# Reshaping a nanobody for a TetR-type protein

The target is an HTH tetR-type domain-containing protein from Actinomycetes.

Target sequence: MGTRDRAMDAAVELLGSHGLRALTHRRIDVAAGLPQGSTSNHFRTRAQLLQGVVEHLVAMEQAVFDAEERPQSIDGLVDALCTFIDLATGAQRTVTAARLALFVEAIHDHQVRDVLARGREHMEEWAAETVQSVGLPEPVITARRVMWQVEGIILQRLALGGERLSAEAEASLRACLGSDD

Starting nanobody, numbered sequentially along the chain: EVQLVESGGGLVQPGGSLRLSCAASGFTFGGLVTAWFRQAPGKEREGVSGINLFSGNTYYADSVKGRFTISSDNAKNTVYLQMNSLRPEDTAVYYCARASNFLLLGVPEEDFDYWGKGTLVTVSS

Computed backbone of the complex, before any changes:
């Protein structure tokens, strides 16, 4: 039983459900069902704790993308992106909220920023390869444009609420992919 | 498109062992949590064990702790339930289920979106 991994899963849940101020060694131990002191055995300081949490979240997200088969058509890519948005704002909402809290922290915490930036670079490479595999030009710029749109949709839905409007999200993503008429 | 296929069920004497397998396929941005549930005749379906495929964290219901072991082989997209020291009260249809989320927060039935058809385990002397 990886005590470190149990603590980190609980930390991501706590961060996504209750925000950054709730993220403490004691609360992680309670949420994970671990003996007092368990989290501090792995992460002595708050800075080390936060670093561990952001690294864990980035690794978790990377593992999900690495397991994904690349779409083989533009329609397949749009479907995958819409599915990702729906999951991120629905069943996977807690992890998404944790990621957004860390992005805000990264504005002023360069160690958090550096971990998030490395994870983002990995996702951009995956996305560019996918854009190229479906035959679209300028895969790096196109992938970045799509990722910006996906992030914007997720942020708006998660922070401000509202129902998913499939046709609007789909049309927006096609515009990002198709260089627009 | 999404499939969870259980195997390994059967008839076994009390004190015996069985190993259940759950093969998964067809997921798009699938979650990281897989669990085993069981439903005995005349009872509600209950969570037995769960695993986080990324972190390796596990959950066990108190009634099976120490006797059952959940594990995964991610290269084969397969999750296993090793059941030892089986008792007549373990008789049930065992279901594999997959959540869409990334975190193992217990195994409440409502968190799981994808289900196999089940495999029967009978423990009888």
């Amino acid at each position: 039983m990886g005590t470190r991994d149990r603590a980190m899963d609980a930390a991501v849940e706590l961060l996504g459900s209750h925000g950054l101020r709730a993220l403490t060694h004691r609360r992680i131990d309670v949420a994970a069902g671990l003996p007092q002191g368990s989290t501090s055995n792995h992460f002595r300081t708050r800075a080390q704790l936060l670093q561990g949490v952001v690294e864990h979240l980035v690794a978790m997200e990377q593992a999900v993308f690495d397991a994904e088969e690349r779409p083989q058509s533009i329609d397949g890519l749009v479907d995958a992106l819409c599915t990702f948005i729906d999951l991120a704002t629905g069943a996977q909402r807690t992890v998404t909220a944790a990621r957004l809290a860390l992005f805000v922290e990264a504005i002023h915490d360069h160690q958090v920023r550096d971990v998030l930036a490395r994870g983002r670079e990995h996702m951009e490479e995956w996305a560019a390869e996918t854009v190229q595999s479906v035959g679209l030009p300028e895969p790096v710029i196109t992938a970045r444009r799509v990722m910006w749109q996906v992030e914007g949709i997720i942020l708006q839905r998660l922070a401000l609420g509202g129902e998913r409007l499939s046709a609007e999200a789909e049309a927006s993503l096609r515009a990002c992919l198709g260089s627009d008429d | 498109e999404v499939q969870l296929v259980e195997s390994g069920g059967g008839l076994v004497q009390p004190g015996g062992s069985l190993r259940l397998s759950c093969a998964a396929s067809g997921f798009t941005f699938g979650g990281l949590v897989t669990a085993w549930f069981r439903q005995a005749p005349g009872k509600e379906r209950e969570g037995v064990s769960g695993i986080n495929l990324f972190s390796g964290n596990t959950y066990y219901a108190d009634s099976v702790k120490g006797r059952f072991t959940i594990s995964s082989d991610n290269a084969k997209n397969t999750v296993y339930l090793q059941m030892n020291s089986l008792r007549p009260e373990d008789t049930a249809v065992y279901y594999c289920a997959r959540a869409s989320n990334f975190l193992l927060l217990g195994v409440p039935e409502e968190d799981f979106d994808y289900w196999g058809k089940g495999t029967l385990v009978t423990v009888s002397s």

Every structure and outcome here comes from computer prediction, and none has been measured in a lab.

## Trial 1

Q: What does T58W, a much larger side chain in the binder's CDR2, do?

A: The variant is predicted to bind better and becomes the working design. Thr58 rests against target Met1, whereas Trp58 only grazes Met1 and Arg6. Binder Asn57 also loses its hydrogen bonds to target Asp5, Arg6 and Asp9, so the contacts do not explain the gain.

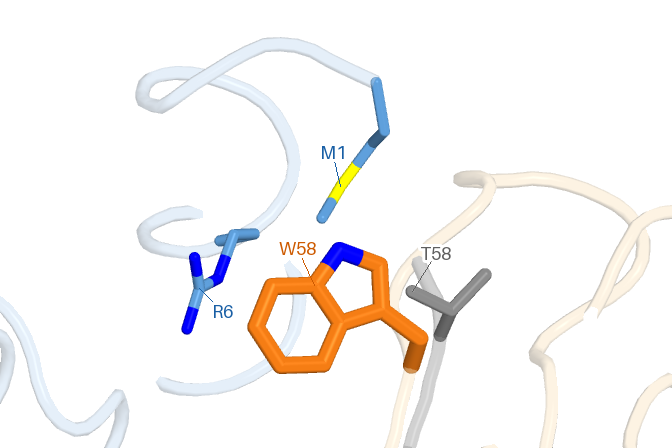
T58W beside target Met1 and Arg6, with the old side chain gray, the new one orange and target residues blue. Dashes in these pictures mark polar contacts in a single prediction; the text follows the consensus of the predictions, so the two can differ.

## Trial 2

Q: How do N57V in CDR2 and F102Y and V107L in CDR3 fare together?

A: This combination is predicted to bind worse and is dropped. Tyr102 keeps phenylalanine's contacts with target Met60, Val64, Gln92 and Val95. Val57 loses a faint contact with target Asp9, and position 107 makes no lasting contact either way. No clear cause stands out.

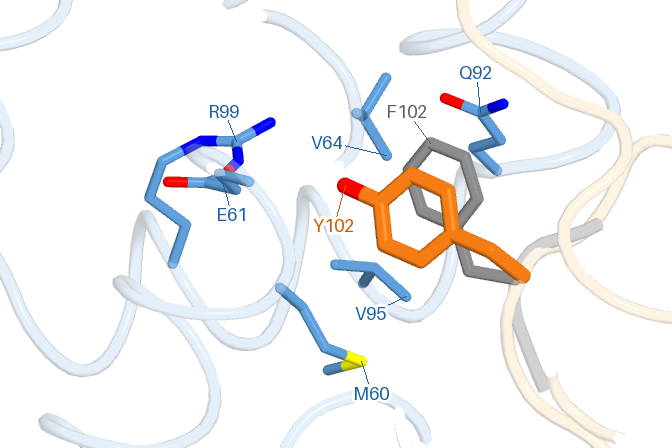
F102Y among target Met60, Val64, Gln92 and Val95.

## Trial 3

Q: What if N57V and F102Y come with S100L in CDR3?

A: Now the nanobody is predicted to bind better, and all three replacements join the working design. Leu100 keeps serine's backbone hydrogen bond to target Gln92 and adds hydrophobic contact with Leu87. Tyr102 gains a hydrogen bond to Gln92, and Val57 settles against target Asp5 and Arg6, where asparagine had little contact. Leu100 may account for the difference from trial 2, but V107L is also absent, so the credit is uncertain.

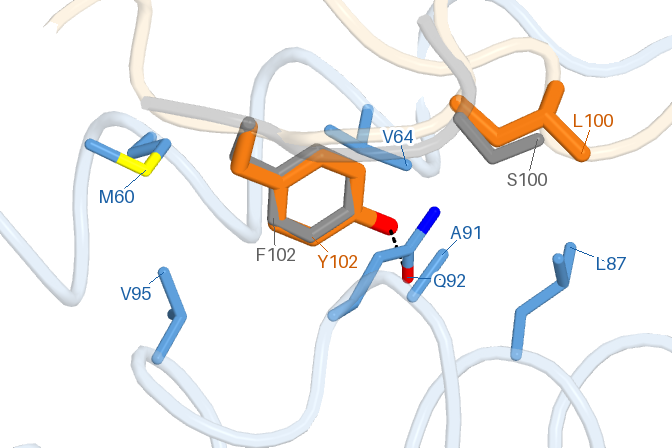
F102Y and S100L with target Met60, Val64, Leu87, Gln92 and Val95.

## Trial 4

Q: What happens with N52D in CDR2?

A: It is predicted to bind far worse, so Asn52 stays. The neutral asparagine lightly touches target Asp9, and an aspartate would plausibly be repelled by that like charge. The variant has no reliable modelled pose in which to check this.

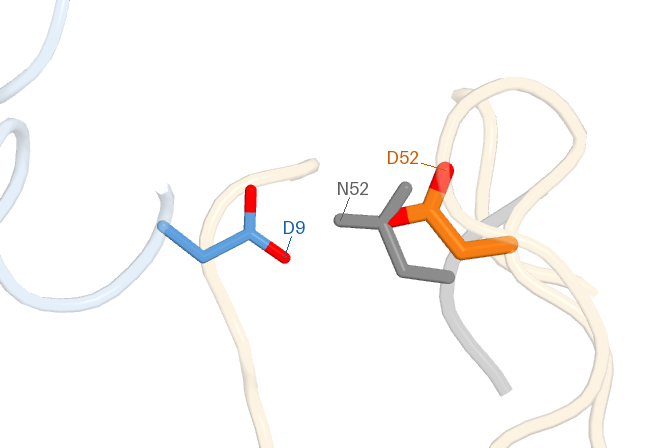
N52D next to target Asp9.

## Trial 5

Q: How does CDR2 respond to G56R?

A: With arginine, the design is predicted to bind worse, and Gly56 remains. Glycine brushes target Met1, while arginine finds no stable partner, and binder Phe29 loses contact with target Val64. The loop may rely on glycine's backbone freedom.

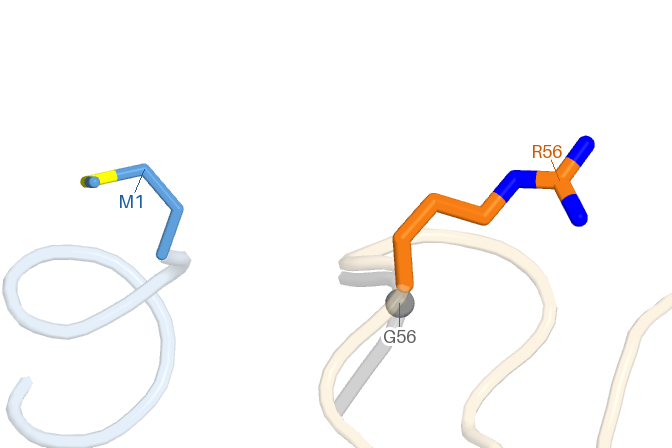
G56R near target Met1.

## Trial 6

Q: What does W58T, a return to the starting residue, change?

A: The reversal is predicted to bind worse, in agreement with trial 1, so Trp58 is kept. Both residues hydrogen-bond to target Arg6 through their backbone, and the threonine variant even gains contacts elsewhere. Tryptophan's advantage remains unexplained.

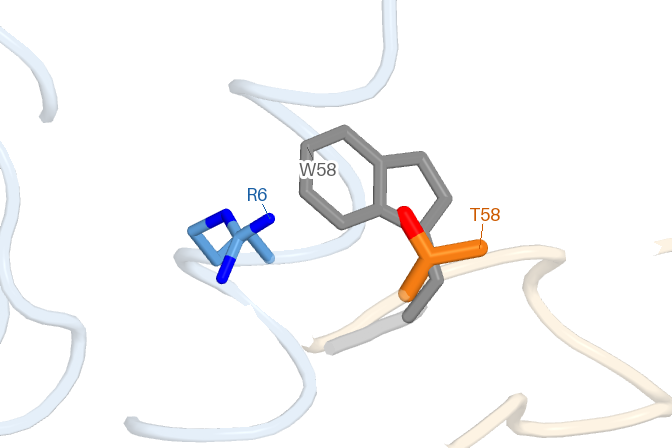
W58T beside target Arg6.

## Trial 7

Q: What comes of A99S and N101S in CDR3?

A: The pair is predicted to bind better and enters the working design. Position 99 has no persistent target contact before or after, and Ser101 skims target Ala91 just as asparagine does. An effect on loop shape is possible, but the contacts give no answer.

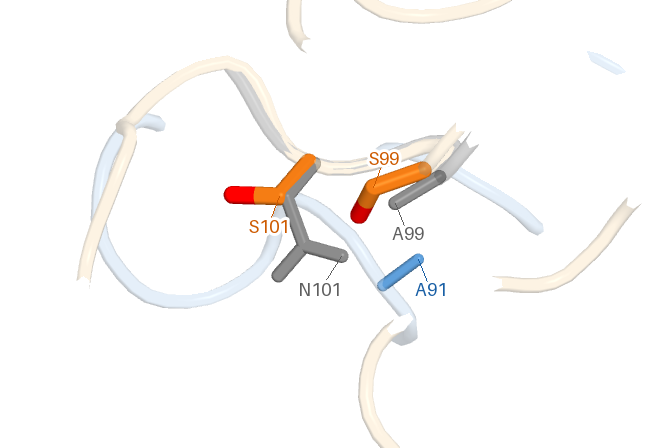
N101S and A99S with target Ala91.

## Trial 8

Q: How do F29Y, N52L and Y102H, one in each CDR, play out?

A: Together they are predicted to bind far worse, and none is kept. In the working design, Phe29 sits among target Val64, Phe65, Glu68, Ala80 and Phe84, while Tyr102 covers Met60, Val64 and Val95. More polar rings may suit these largely hydrophobic surfaces poorly, and Leu52 cannot hydrogen-bond to target Asp9 with its side chain. Without a dependable pose, these remain guesses.

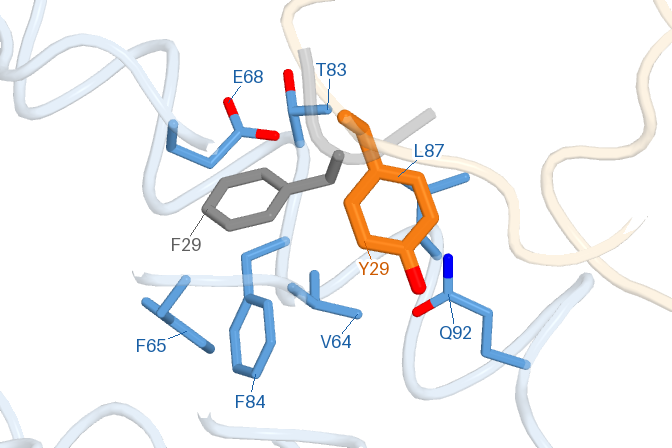
F29Y laid onto the earlier design's pose, near target Val64, Phe65, Glu68 and Phe84.

## Trial 9

Q: What about F29M, W58D and L103K?

A: This set is predicted to bind far worse and is discarded. It cannot be placed confidently on the target. It removes the aromatic rings that meet target Phe65 and Phe84 (binder Phe29) and Met1 (binder Trp58). Leu103 lies against target Asp9, Glu13 and Val95, so lysine might seem a match for the acids, but its own effect cannot be separated here.

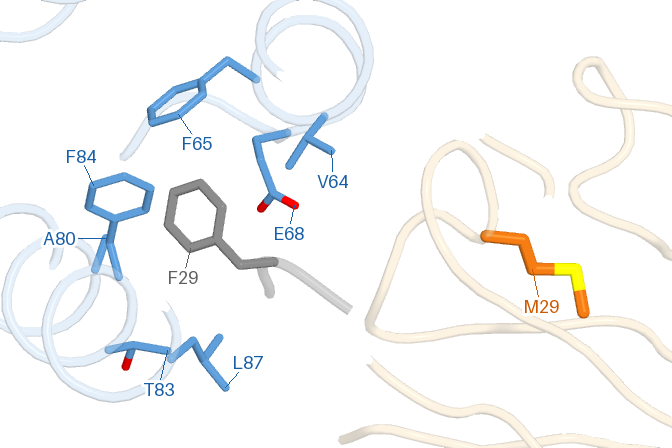
F29M laid onto the earlier design's pose, with target Val64, Phe65, Ala80 and Phe84.

## Trial 10

Q: Where do S55N, G56H and Y102Q lead?

A: The result is predicted to bind far worse, leaving the working design unchanged. Gln102 still hydrogen-bonds to target Gln92 but loses the ring's contacts with Met60 and Val64. In CDR2, His56 takes over Ser55's hydrogen bond to target Asp9, while Val57 and Trp58 let go of target Arg6. Either loop could be responsible.

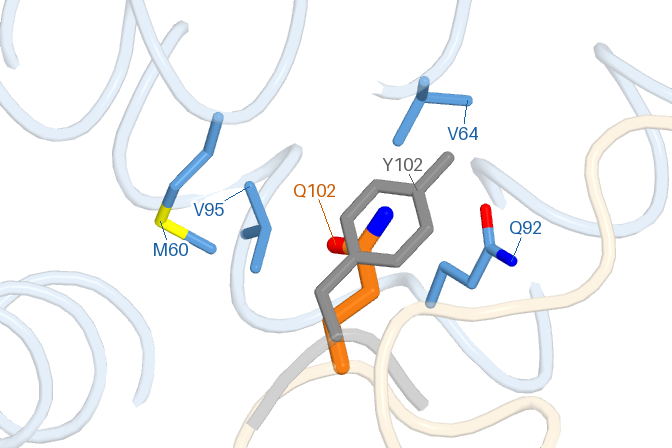
Y102Q with target Met60, Val64, Gln92 and Val95.

## Trial 11

Q: What is the effect of F29W, G56I and W58D?

A: The trio is predicted to bind far worse and is set aside. Trp29 keeps phenylalanine's partners and also reaches target Thr83, Leu87 and Trp126, yet broader contact does not guarantee a better prediction. Ile56 finds no steady partner, and Asp58 loses tryptophan's contact with target Met1 and its backbone bond to Arg6. Other replacements at 56 and 58 were unfavorable alone, so Trp29 need not be the cause.

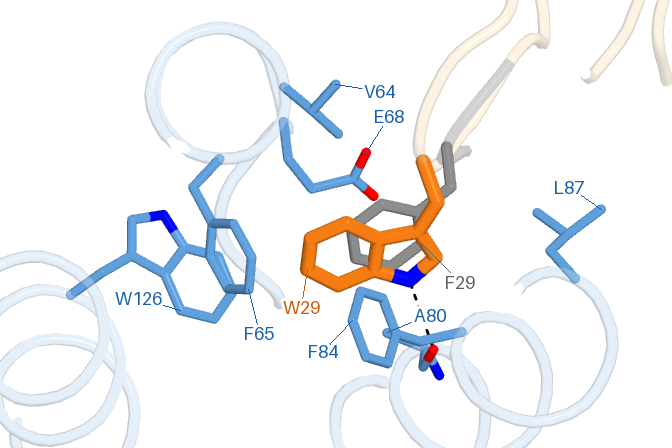
F29W among target Phe65, Ala80, Phe84, Leu87 and Trp126.

## Trial 12

Q: What does L32Q do in CDR1?

A: With this single replacement, the nanobody is predicted to bind far worse, so Leu32 stays. Leucine spans target Met60 and Val64, whereas glutamine keeps only Val64. A polar amide is probably a poor cover for this greasy stretch of helix.

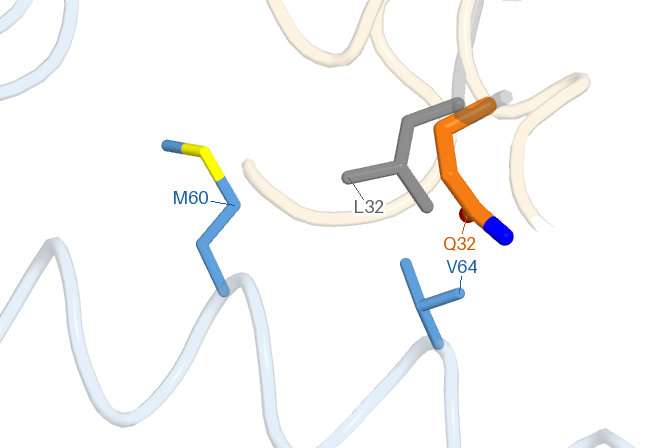
L32Q against target Met60 and Val64.

## Trial 13

Q: How does the design take S55H, Y102N and L105P?

A: It is predicted to bind far worse, and the working design stands. No trustworthy pose emerges. The replacements remove the serine that bonds to target Asp9, the ring over Met60 and Val64, and the leucine against Glu13. Proline may also distort CDR3.

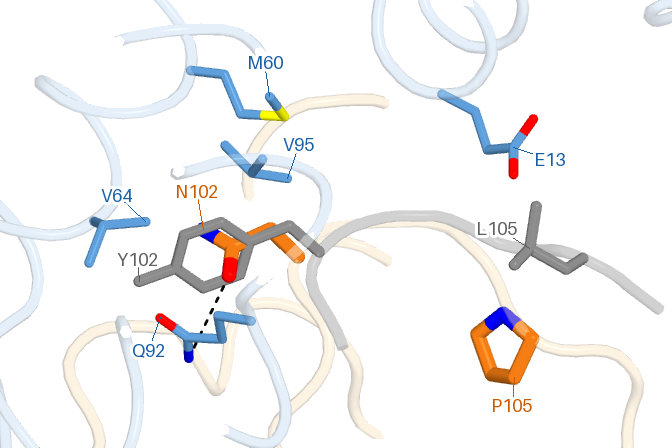
Y102N and L105P with target Glu13, Met60, Val64, Gln92 and Val95.

## Trial 14

Q: What follows from L32I, S55P and G56W?

A: These are predicted to bind far worse and are not carried forward. Ile32 loses target Met60, as glutamine did, hinting that shape matters there as well as hydrophobicity. Pro55 gives up the hydrogen bond to target Asp9. Trp56 reaches target Asp5 and His56, but binder Val57 and Trp58 lose their hold on Arg6.

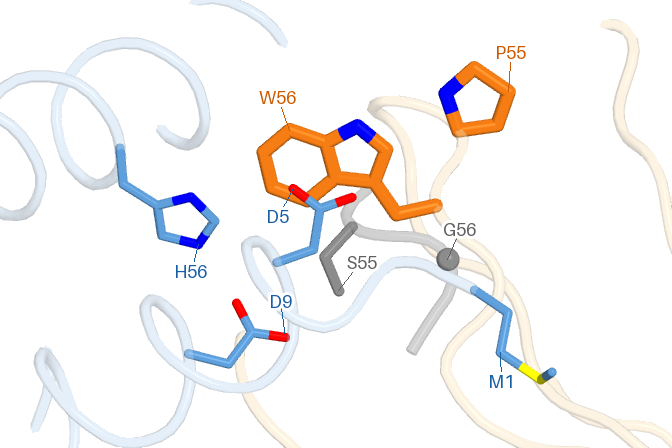
G56W and S55P near target Met1, Asp5, Asp9 and His56.

## Trial 15

Q: How do F54Y and L100E compare with the working design?

A: The two are predicted to bind far worse, and neither is adopted. Tyr54 meets target His56, Ala59, Met60 and Ala63 just as phenylalanine does, and Glu100 keeps leucine's contacts with Leu87 and Gln92. Binder Leu105 shifts from target Glu13 to Ala10. The contacts explain little, though burying a hydroxyl or a charge against nonpolar residues could be costly.

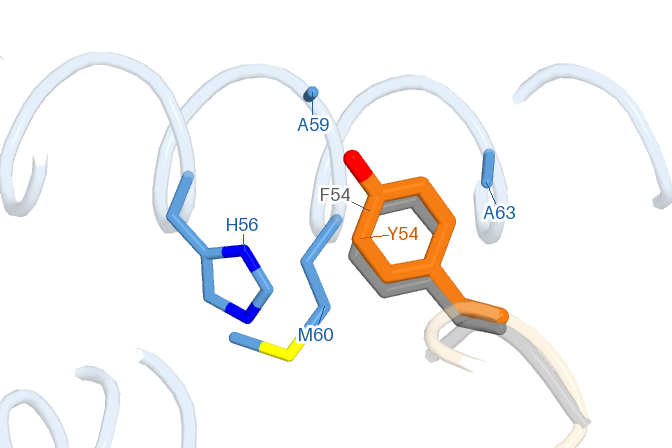
F54Y against target His56, Ala59, Met60 and Ala63.

## The resulting design

The overall best is the design from trial 7, carrying N57V, T58W, A99S, S100L, N101S and F102Y. It is predicted to bind far better than the start, with moderate confidence in the modelled interface.

Final sequence: EVQLVESGGGLVQPGGSLRLSCAASGFTFGGLVTAWFRQAPGKEREGVSGINLFSGVWYYADSVKGRFTISSDNAKNTVYLQMNSLRPEDTAVYYCARSLSYLLLGVPEEDFDYWGKGTLVTVSS

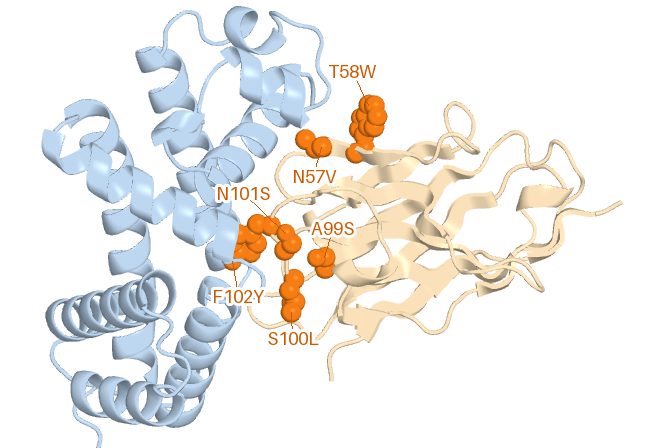
The final complex, with the target pale blue, the binder pale orange and side chains that differ from the start as orange spheres.

## What this target wants from a binder

The predictions favor hydrophobic side chains on the target's helices: binder Phe29 by target Phe65 and Phe84, Leu32 across Met60 and Val64, and Phe54 by Ala59 and Ala63. In CDR3, they favor Leu100 on target Leu87 together with Tyr102, which combines ring contact with a hydrogen bond to target Gln92. Binder Leu103 and Leu105 cover target Glu13. Of these positions, only 32 was tested alone.

Near the target's N-terminus, the favored CDR2 has neutral Asn52 and hydrogen-bonding Ser55 by target Asp9, followed by Gly56, Val57 and bulky Trp58. The predictions argue against an acid at binder position 52, a large side chain at 56 and a polar one at 32. Less certainly, they also argue against adding polarity at 29, 54 or 100 and against giving up the tyrosine at 102.